# A nanobody against the helical surface of an XRE-family regulator

A short strip of nonpolar helix lying between acidic side chains poses a mixed chemical problem: a binder must shield the strip from water without leaving the nearby charges unpartnered. The target here is an XRE-family transcriptional regulator from Burkholderiaceae, possibly a single domain of it, and the binder is a nanobody. All structures and effects come from comparing computer predictions, and none has been measured.

Target sequence: MERHNRCFGRVLRRLRRDMHLSQKDLAVHAGVDRTYISLLELGRRSPTLESIVALAAALKIPLSRLFAELEVEIARDVD

Starting nanobody: DVQLQASGGGSVQAGGSLRLSCVASQNISLFFIVGWYRQVPGSQRERVALILSARTFYAGSVEGRFTISRDNAKNSIYLQMNNLKPEDSAVYYCRAMNKNDYWGQGTQVTVSS

In silico complex, binder last:
Amino acid sequence: MERHNRCFGRVLRRLRRDMHLSQKDLAVHAGVDRTYISLLELGRRSPTLESIVALAAALKIPLSRLFAELEVEIARDVD
Amino acid sequence: DVQLQASGGGSVQAGGSLRLSCVASQNISLFFIVGWYRQVPGSQRERVALILSARTFYAGSVEGRFTISRDNAKNSIYLQMNNLKPEDSAVYYCRAMNKNDYWGQGTQVTVSS
């Protein structure tokens, strides 16, 4: 399991839960399957750029914030 | 293979300053993560400071006193250590990461009260 996919999954789960969204809710808002959200959160799928943009829009955050959260998560994971 | 050479350690009195340097055998722009760690004999090595891309992270015990930087032109990673305290005494190791993980040999810092 790649470090970056694992970290992205943790960030996505945290941001989704902070907005009190189910995986189904997020999937509907982002225009993707709930299974895809589940795989991303487990770190078992590498997100596409298109998916990242759609997810940030669904979470109502700028892309810059999403990537700032990812950087923090990677920094925690390397230790 | 990448080699990291750490230097700049020494003995200083509390309140003093030191600047650690780490020279890499390859261009440091190839590393997504560079950092400084320290270890006291009998303890686990602990993170002091890290650069991930352009963002820095510090241990709470050194924040405001230490500054990590990198200079790609000199192929070097630095740790400026100000207002040193006896508890900062340790062997300091530089680290650089891409898909592989590389460590310097360490440089001793000793801060006397």

Residues are numbered sequentially along each chain, not by an antibody scheme. At the start, the nanobody's CDR2 lies over target Glu71, Val72, Ile74 and Ala75, while Ile33 of CDR1 and Met97 of CDR3 meet target Val78. Target Asp79 takes a hydrogen bond from framework Tyr37 and forms salt bridges with framework Arg47 and CDR3 Arg95. Every swap is made in the nanobody, on the best design so far, called the working design.

## CDR2 and the Asp79 contact

The first design combines I33T, S53K and R95D. Binder Ile33 rests against target Val78, Ser53 has no consistent partner, and Arg95 pairs with target Asp79. Together, the swaps push predicted binding sharply downward. The complex cannot be placed reliably, so its new contacts are unknown. An aspartate at 95 would plausibly repel Asp79, although the other swaps may contribute.

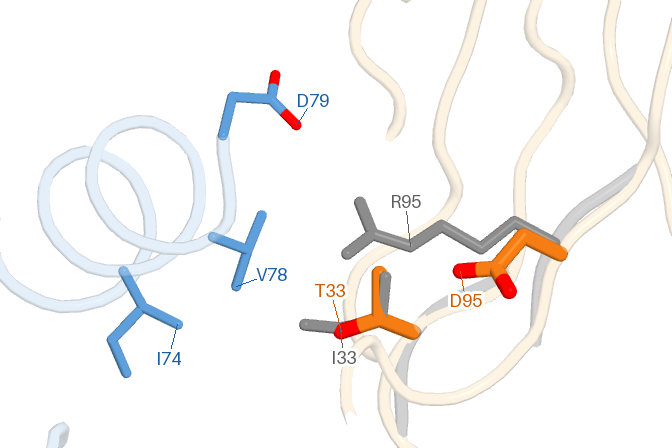
R95D and I33T laid onto the earlier pose near target Ile74, Val78 and Asp79, with old side chains gray, new ones orange and target residues blue. Here and below, any dashes link polar atoms that lie close in one sampled model; the description keeps to bonds found in a majority of the models.

The next design carries L50H, R55A and F57L. Binder Leu50 touches target Ala75, Phe57 covers Val72 and Ala75, and Arg55 forms a salt bridge with Glu71 and a hydrogen bond to the Ala68 backbone. Predicted binding worsens greatly, and no dependable arrangement emerges. A polar histidine and a smaller leucine may cover the nonpolar strip poorly, while alanine offers Glu71 no polar side chain.

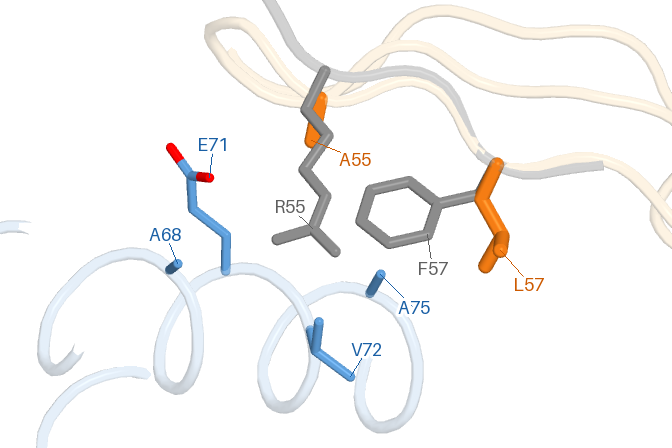
F57L and R55A laid onto the earlier pose beside target Ala68, Glu71, Val72 and Ala75.

L50T, L52F and F57P alter the CDR2 residues that surround target Ala75; binder Leu52 also reaches Glu71 and Ile74. The binder bearing these swaps is predicted to stick less well than the working design. Its position on the target is uncertain. Phenylalanine could crowd the helix, and threonine and proline could disturb the binder's local backbone, but these effects cannot be separated.

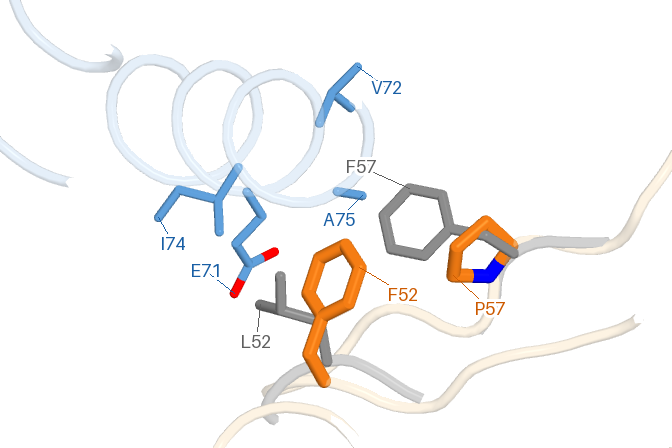
L52F and F57P laid onto the earlier pose beside target Glu71, Val72, Ile74 and Ala75.

Another design joins S53Q, F57Y and R95L, replacing the unengaged Ser53, the ring over target Val72 and Ala75, and the arginine paired with Asp79. For this variant, the predicted strength of binding shrinks drastically, with no credible model of the complex. Tyrosine retains the ring, whereas leucine cannot form a salt bridge, which makes R95L the likelier culprit. The starting sequence remains the working design.

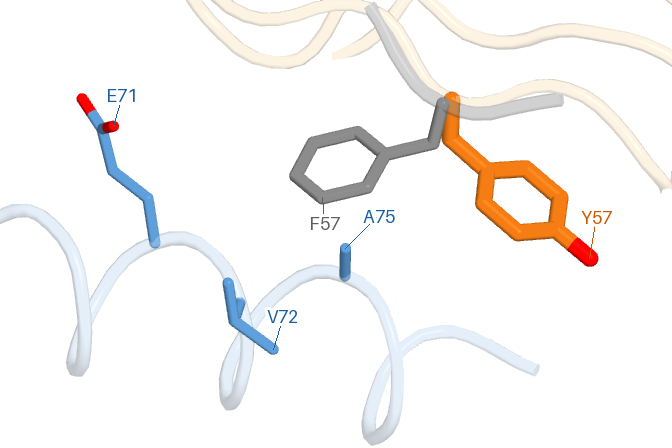
F57Y laid onto the earlier pose next to target Glu71, Val72 and Ala75.

## The strip from Ile74 to Val78

L52V alone shortens the binder leucine that contacts target Glu71, Ile74 and Ala75. With this swap, binding is expected to increase relative to the working design, and it is carried forward. Val52 keeps Ile74 and Ala75 but leaves Glu71. At target Asp79, binder Tyr37 gains close contact while Arg47 loses it, though its salt bridge survives. A compact side chain may let CDR2 settle more comfortably against the helix.

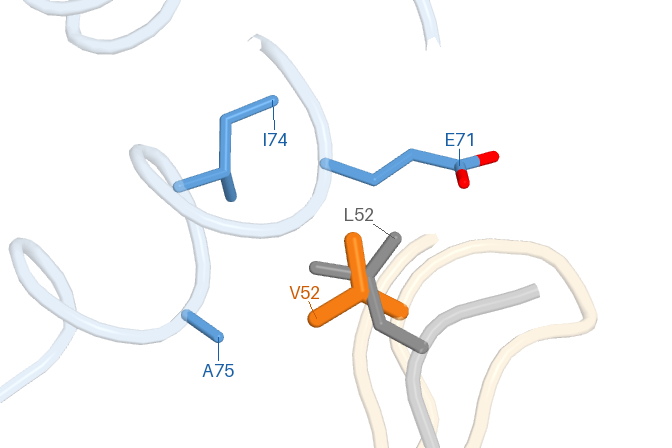
L52V with target Glu71, Ile74 and Ala75.

I33V removes one carbon from the binder residue lying against target Val78. This pushes predicted binding downward, and the swap is set aside. Val33 still meets Val78. Binder Phe32 now reaches target Ile74, Val52 reaches Glu71, and Arg95 adds a hydrogen bond to the Val78 backbone. These gains do not explain the decline, and they show that a busier interface need not be predicted to bind better.

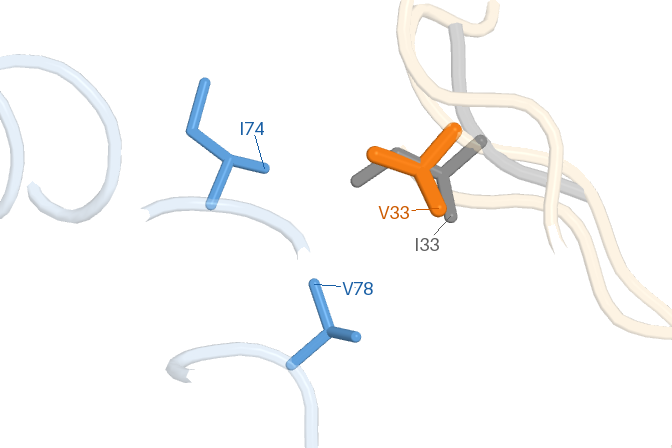
I33V with target Ile74 and Val78.

V52I, R55M and F57T come next. Binder Val52 sits on target Ile74 and Ala75, Arg55 lies along Glu71 and pairs with its charge, and Phe57 covers Val72 and Ala75. Predicted binding worsens severely, and the partners find no reliable fit. Methionine is a poor partner for a carboxylate, and threonine would probably leave much of the surface under the ring uncovered.

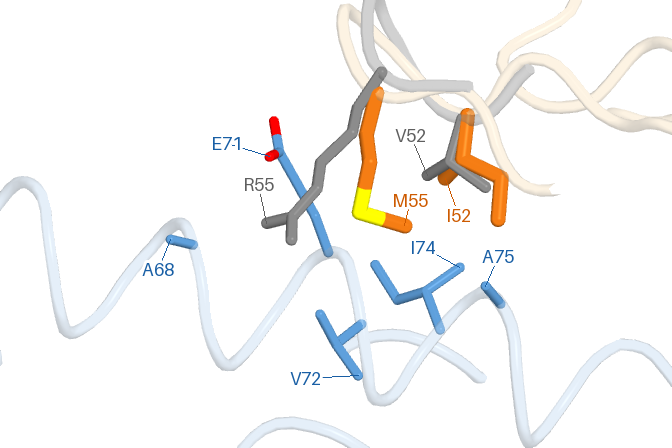
V52I and R55M laid onto the earlier pose near target Ala68, Glu71, Val72, Ile74 and Ala75.

## Around Glu71

The following design combines I33V, S53Y and R55S. Binder Ile33 contacts target Val78, Ser53 only grazes Glu71, and Arg55 holds the salt bridge to Glu71. The binder bearing these swaps is predicted to stick better than the working design, and replaces it.

Tyr53 lies against target Glu71 and hydrogen-bonds to His4. Ser55 nestles against Glu71, hydrogen-bonding through both its backbone and its side chain, while Val33 only brushes Ile74 and Val78. The Val52 contact with Glu71 and the Arg95 bond to the Val78 backbone appear again. Since I33V alone was unfavorable, the gain probably comes from Tyr53 and Ser55 as a pair. Close hydrogen bonds may serve Glu71 better than an exposed, flexible salt bridge, and the tyrosine extends the interface to another helix.

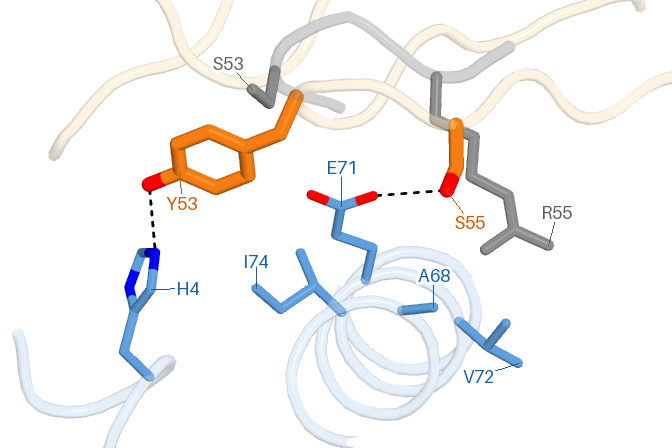
R55S and S53Y with target His4, Ala68, Glu71, Val72 and Ile74.

F32S, S55W and R95G change widely spaced contacts. Binder Phe32 now rests on target His4, Ser55 bonds to Glu71, and Arg95 holds Asp79 and the Val78 backbone. For this variant, the computed strength of binding shrinks steeply, and its placement is unresolved. Serine and glycine give up a ring and a charge, while tryptophan may be too bulky for a close approach to Glu71.

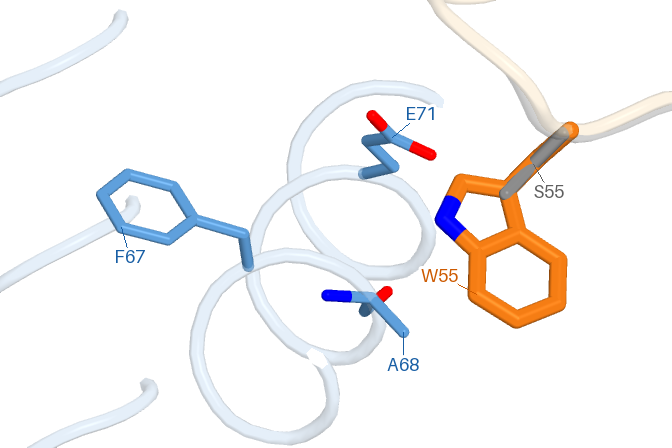
S55W laid onto the earlier pose near target Phe67, Ala68 and Glu71.

Y53S and S55R restore the original residues in place of those engaging target His4 and Glu71, and D101S changes a CDR3 residue with no regular partner. Binding is expected to fall far below that of the working design. Ser53 disengages and Ser101 stays clear of the target, while Arg55 recovers its salt bridge to Glu71 and its bond to the Ala68 backbone. Added contacts from binder Phe32, Val33 and Phe57, to target Ile74, Val78 and Glu71 respectively, do not compensate. This supports the value of the tyrosine and serine pair, although D101S may also matter.

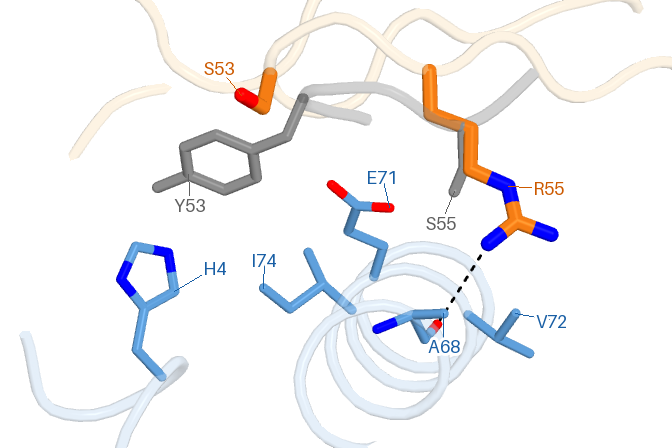
S55R and Y53S with target His4, Ala68, Glu71, Val72 and Ile74.

F32Y, S55R and F57V replace the binder ring on target His4, the serine at Glu71 and the ring over Val72 and Ala75. The combination pushes predicted binding far downward, leaving no trustworthy pose. Tyrosine is the mildest change chemically, so the loss more plausibly reflects the long arginine at 55, the reduced cover at 57, or both.

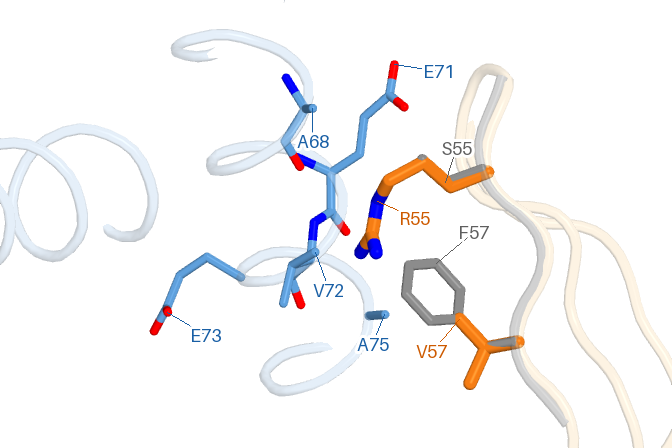
S55R and F57V laid onto the earlier pose near target Ala68, Glu71, Val72, Glu73 and Ala75.

In the V33Y, Y53N and F57I design, the outgoing residues are the valine skimming target Ile74 and Val78, the tyrosine spanning His4 and Glu71, and the phenylalanine on Val72 and Ala75. Predicted binding worsens heavily, and the docking is again uncertain. Asparagine probably lacks the reach of tyrosine, isoleucine offers no flat ring, and a tyrosine at 33 may not fit. The working design keeps Val33, Val52, Tyr53 and Ser55.

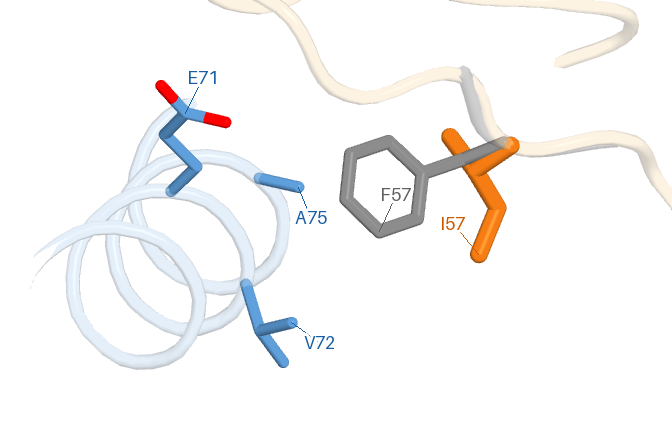
F57I laid onto the earlier pose beside target Glu71, Val72 and Ala75.

## The two ends of the target chain

I28L, F32Y and M97I involve CDR1 and CDR3. Binder Ile28 makes no lasting contact, Phe32 rests on target His4, and Met97 touches Val78. The binder bearing them is predicted to stick better than the working design, and all three are carried forward. Tyr32 keeps His4 and adds a hydrogen bond to target Arg3, Ile97 keeps Val78, and Leu28 stays off the target. The new bond is a plausible source of the gain, but the less flexible isoleucine could also help.

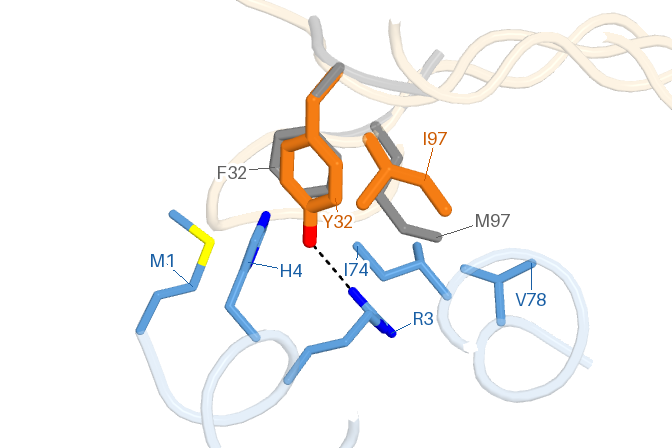
F32Y and M97I with target Met1, Arg3, His4, Ile74 and Val78.

Y53N, S55G and R95Y replace the binder side chains that bond to target His4, to Glu71, and to Val78 and Asp79, respectively. For this variant, the expected strength of binding shrinks dramatically, and no pose is convincing. Polar contacts at both ends of the strip are probably lost together.

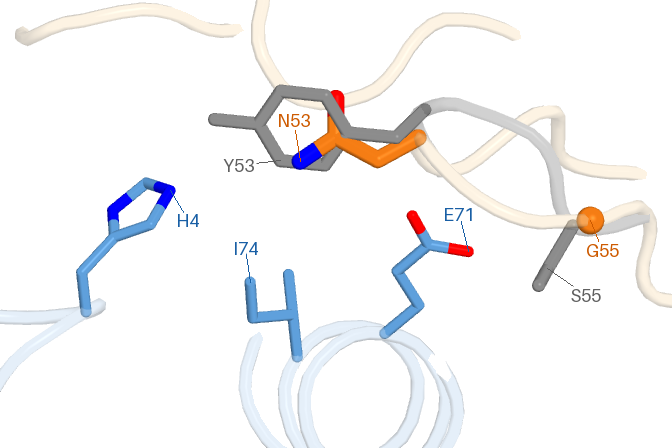
Y53N and S55G laid onto the earlier pose near target His4, Glu71 and Ile74.

R95N alone changes the binder arginine that pairs with target Asp79 and bonds to the Val78 backbone. Binding is expected to decrease greatly relative to the working design, and the complex no longer takes a well-defined form. Asparagine can donate hydrogen bonds but is short and neutral, so the position appears to need arginine's reach, its charge, or both. That reading fits the designs with aspartate, leucine, glycine and tyrosine here.

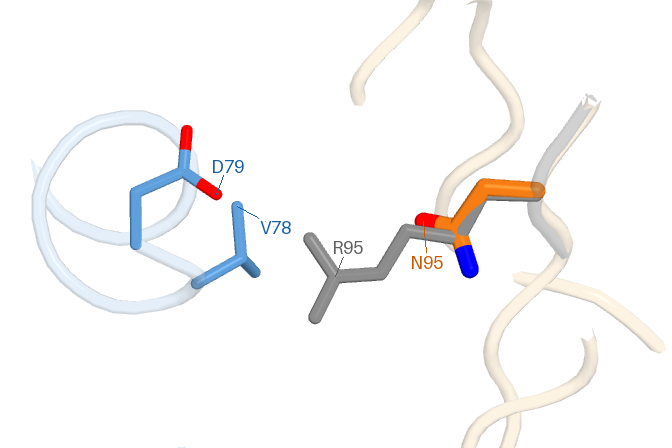
R95N laid onto the earlier pose beside target Val78 and Asp79.

Y32L, also a single swap, replaces the binder tyrosine that rests on target His4 and bonds to Arg3. It pushes predicted binding steeply downward. Leu32 keeps no persistent contact with the target. Since phenylalanine also reaches His4, the position seems to call for an aromatic ring rather than nonpolar bulk alone.

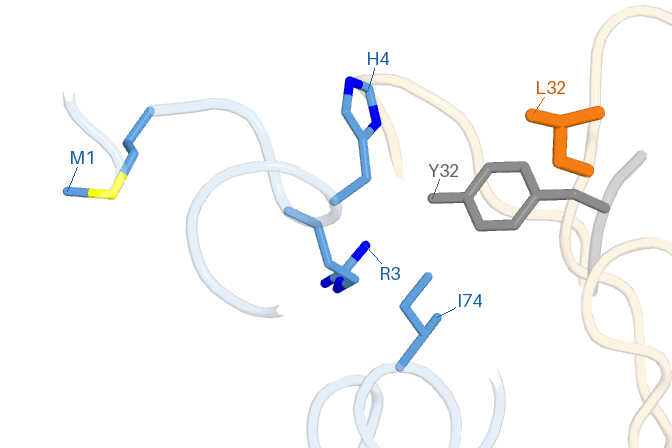
Y32L with target Met1, Arg3, His4 and Ile74.

## The interface as a whole

The best design overall carries I28L, F32Y, I33V, L52V, S53Y, R55S and M97I. It is predicted to bind far better than the starting nanobody, and its interface is modelled with confidence.

Final nanobody: DVQLQASGGGSVQAGGSLRLSCVASQNLSLFYVVGWYRQVPGSQRERVALIVYASTFYAGSVEGRFTISRDNAKNSIYLQMNNLKPEDSAVYYCRAINKNDYWGQGTQVTVSS

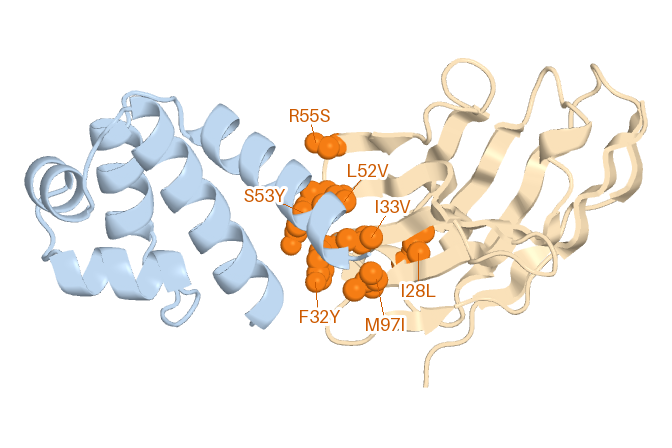
The whole final complex, with the target pale blue, the binder pale orange and side chains that differ from the start as orange spheres.

The predictions favor a binder with Arg95 facing target Asp79, supported by Arg47 and Tyr37, and an aromatic residue at 32, here a tyrosine that meets target His4 and Arg3. Around target Glu71, they favor a long, hydrogen-bonding Tyr53 together with a small, polar Ser55. The strip between is best served by nonpolar cover: Leu50 on target Ala75, a compact Val52 on Ile74 and Ala75, Phe57 on Val72 and Ala75, and Ile97 on Val78.

The changes most clearly disfavored are removing the arginine at 95 and removing the ring at 32. Shortening residue 33 brings no predicted benefit by itself. Every design that replaces Leu50 or Phe57 also fares worse, so both are best kept, although neither was changed in isolation.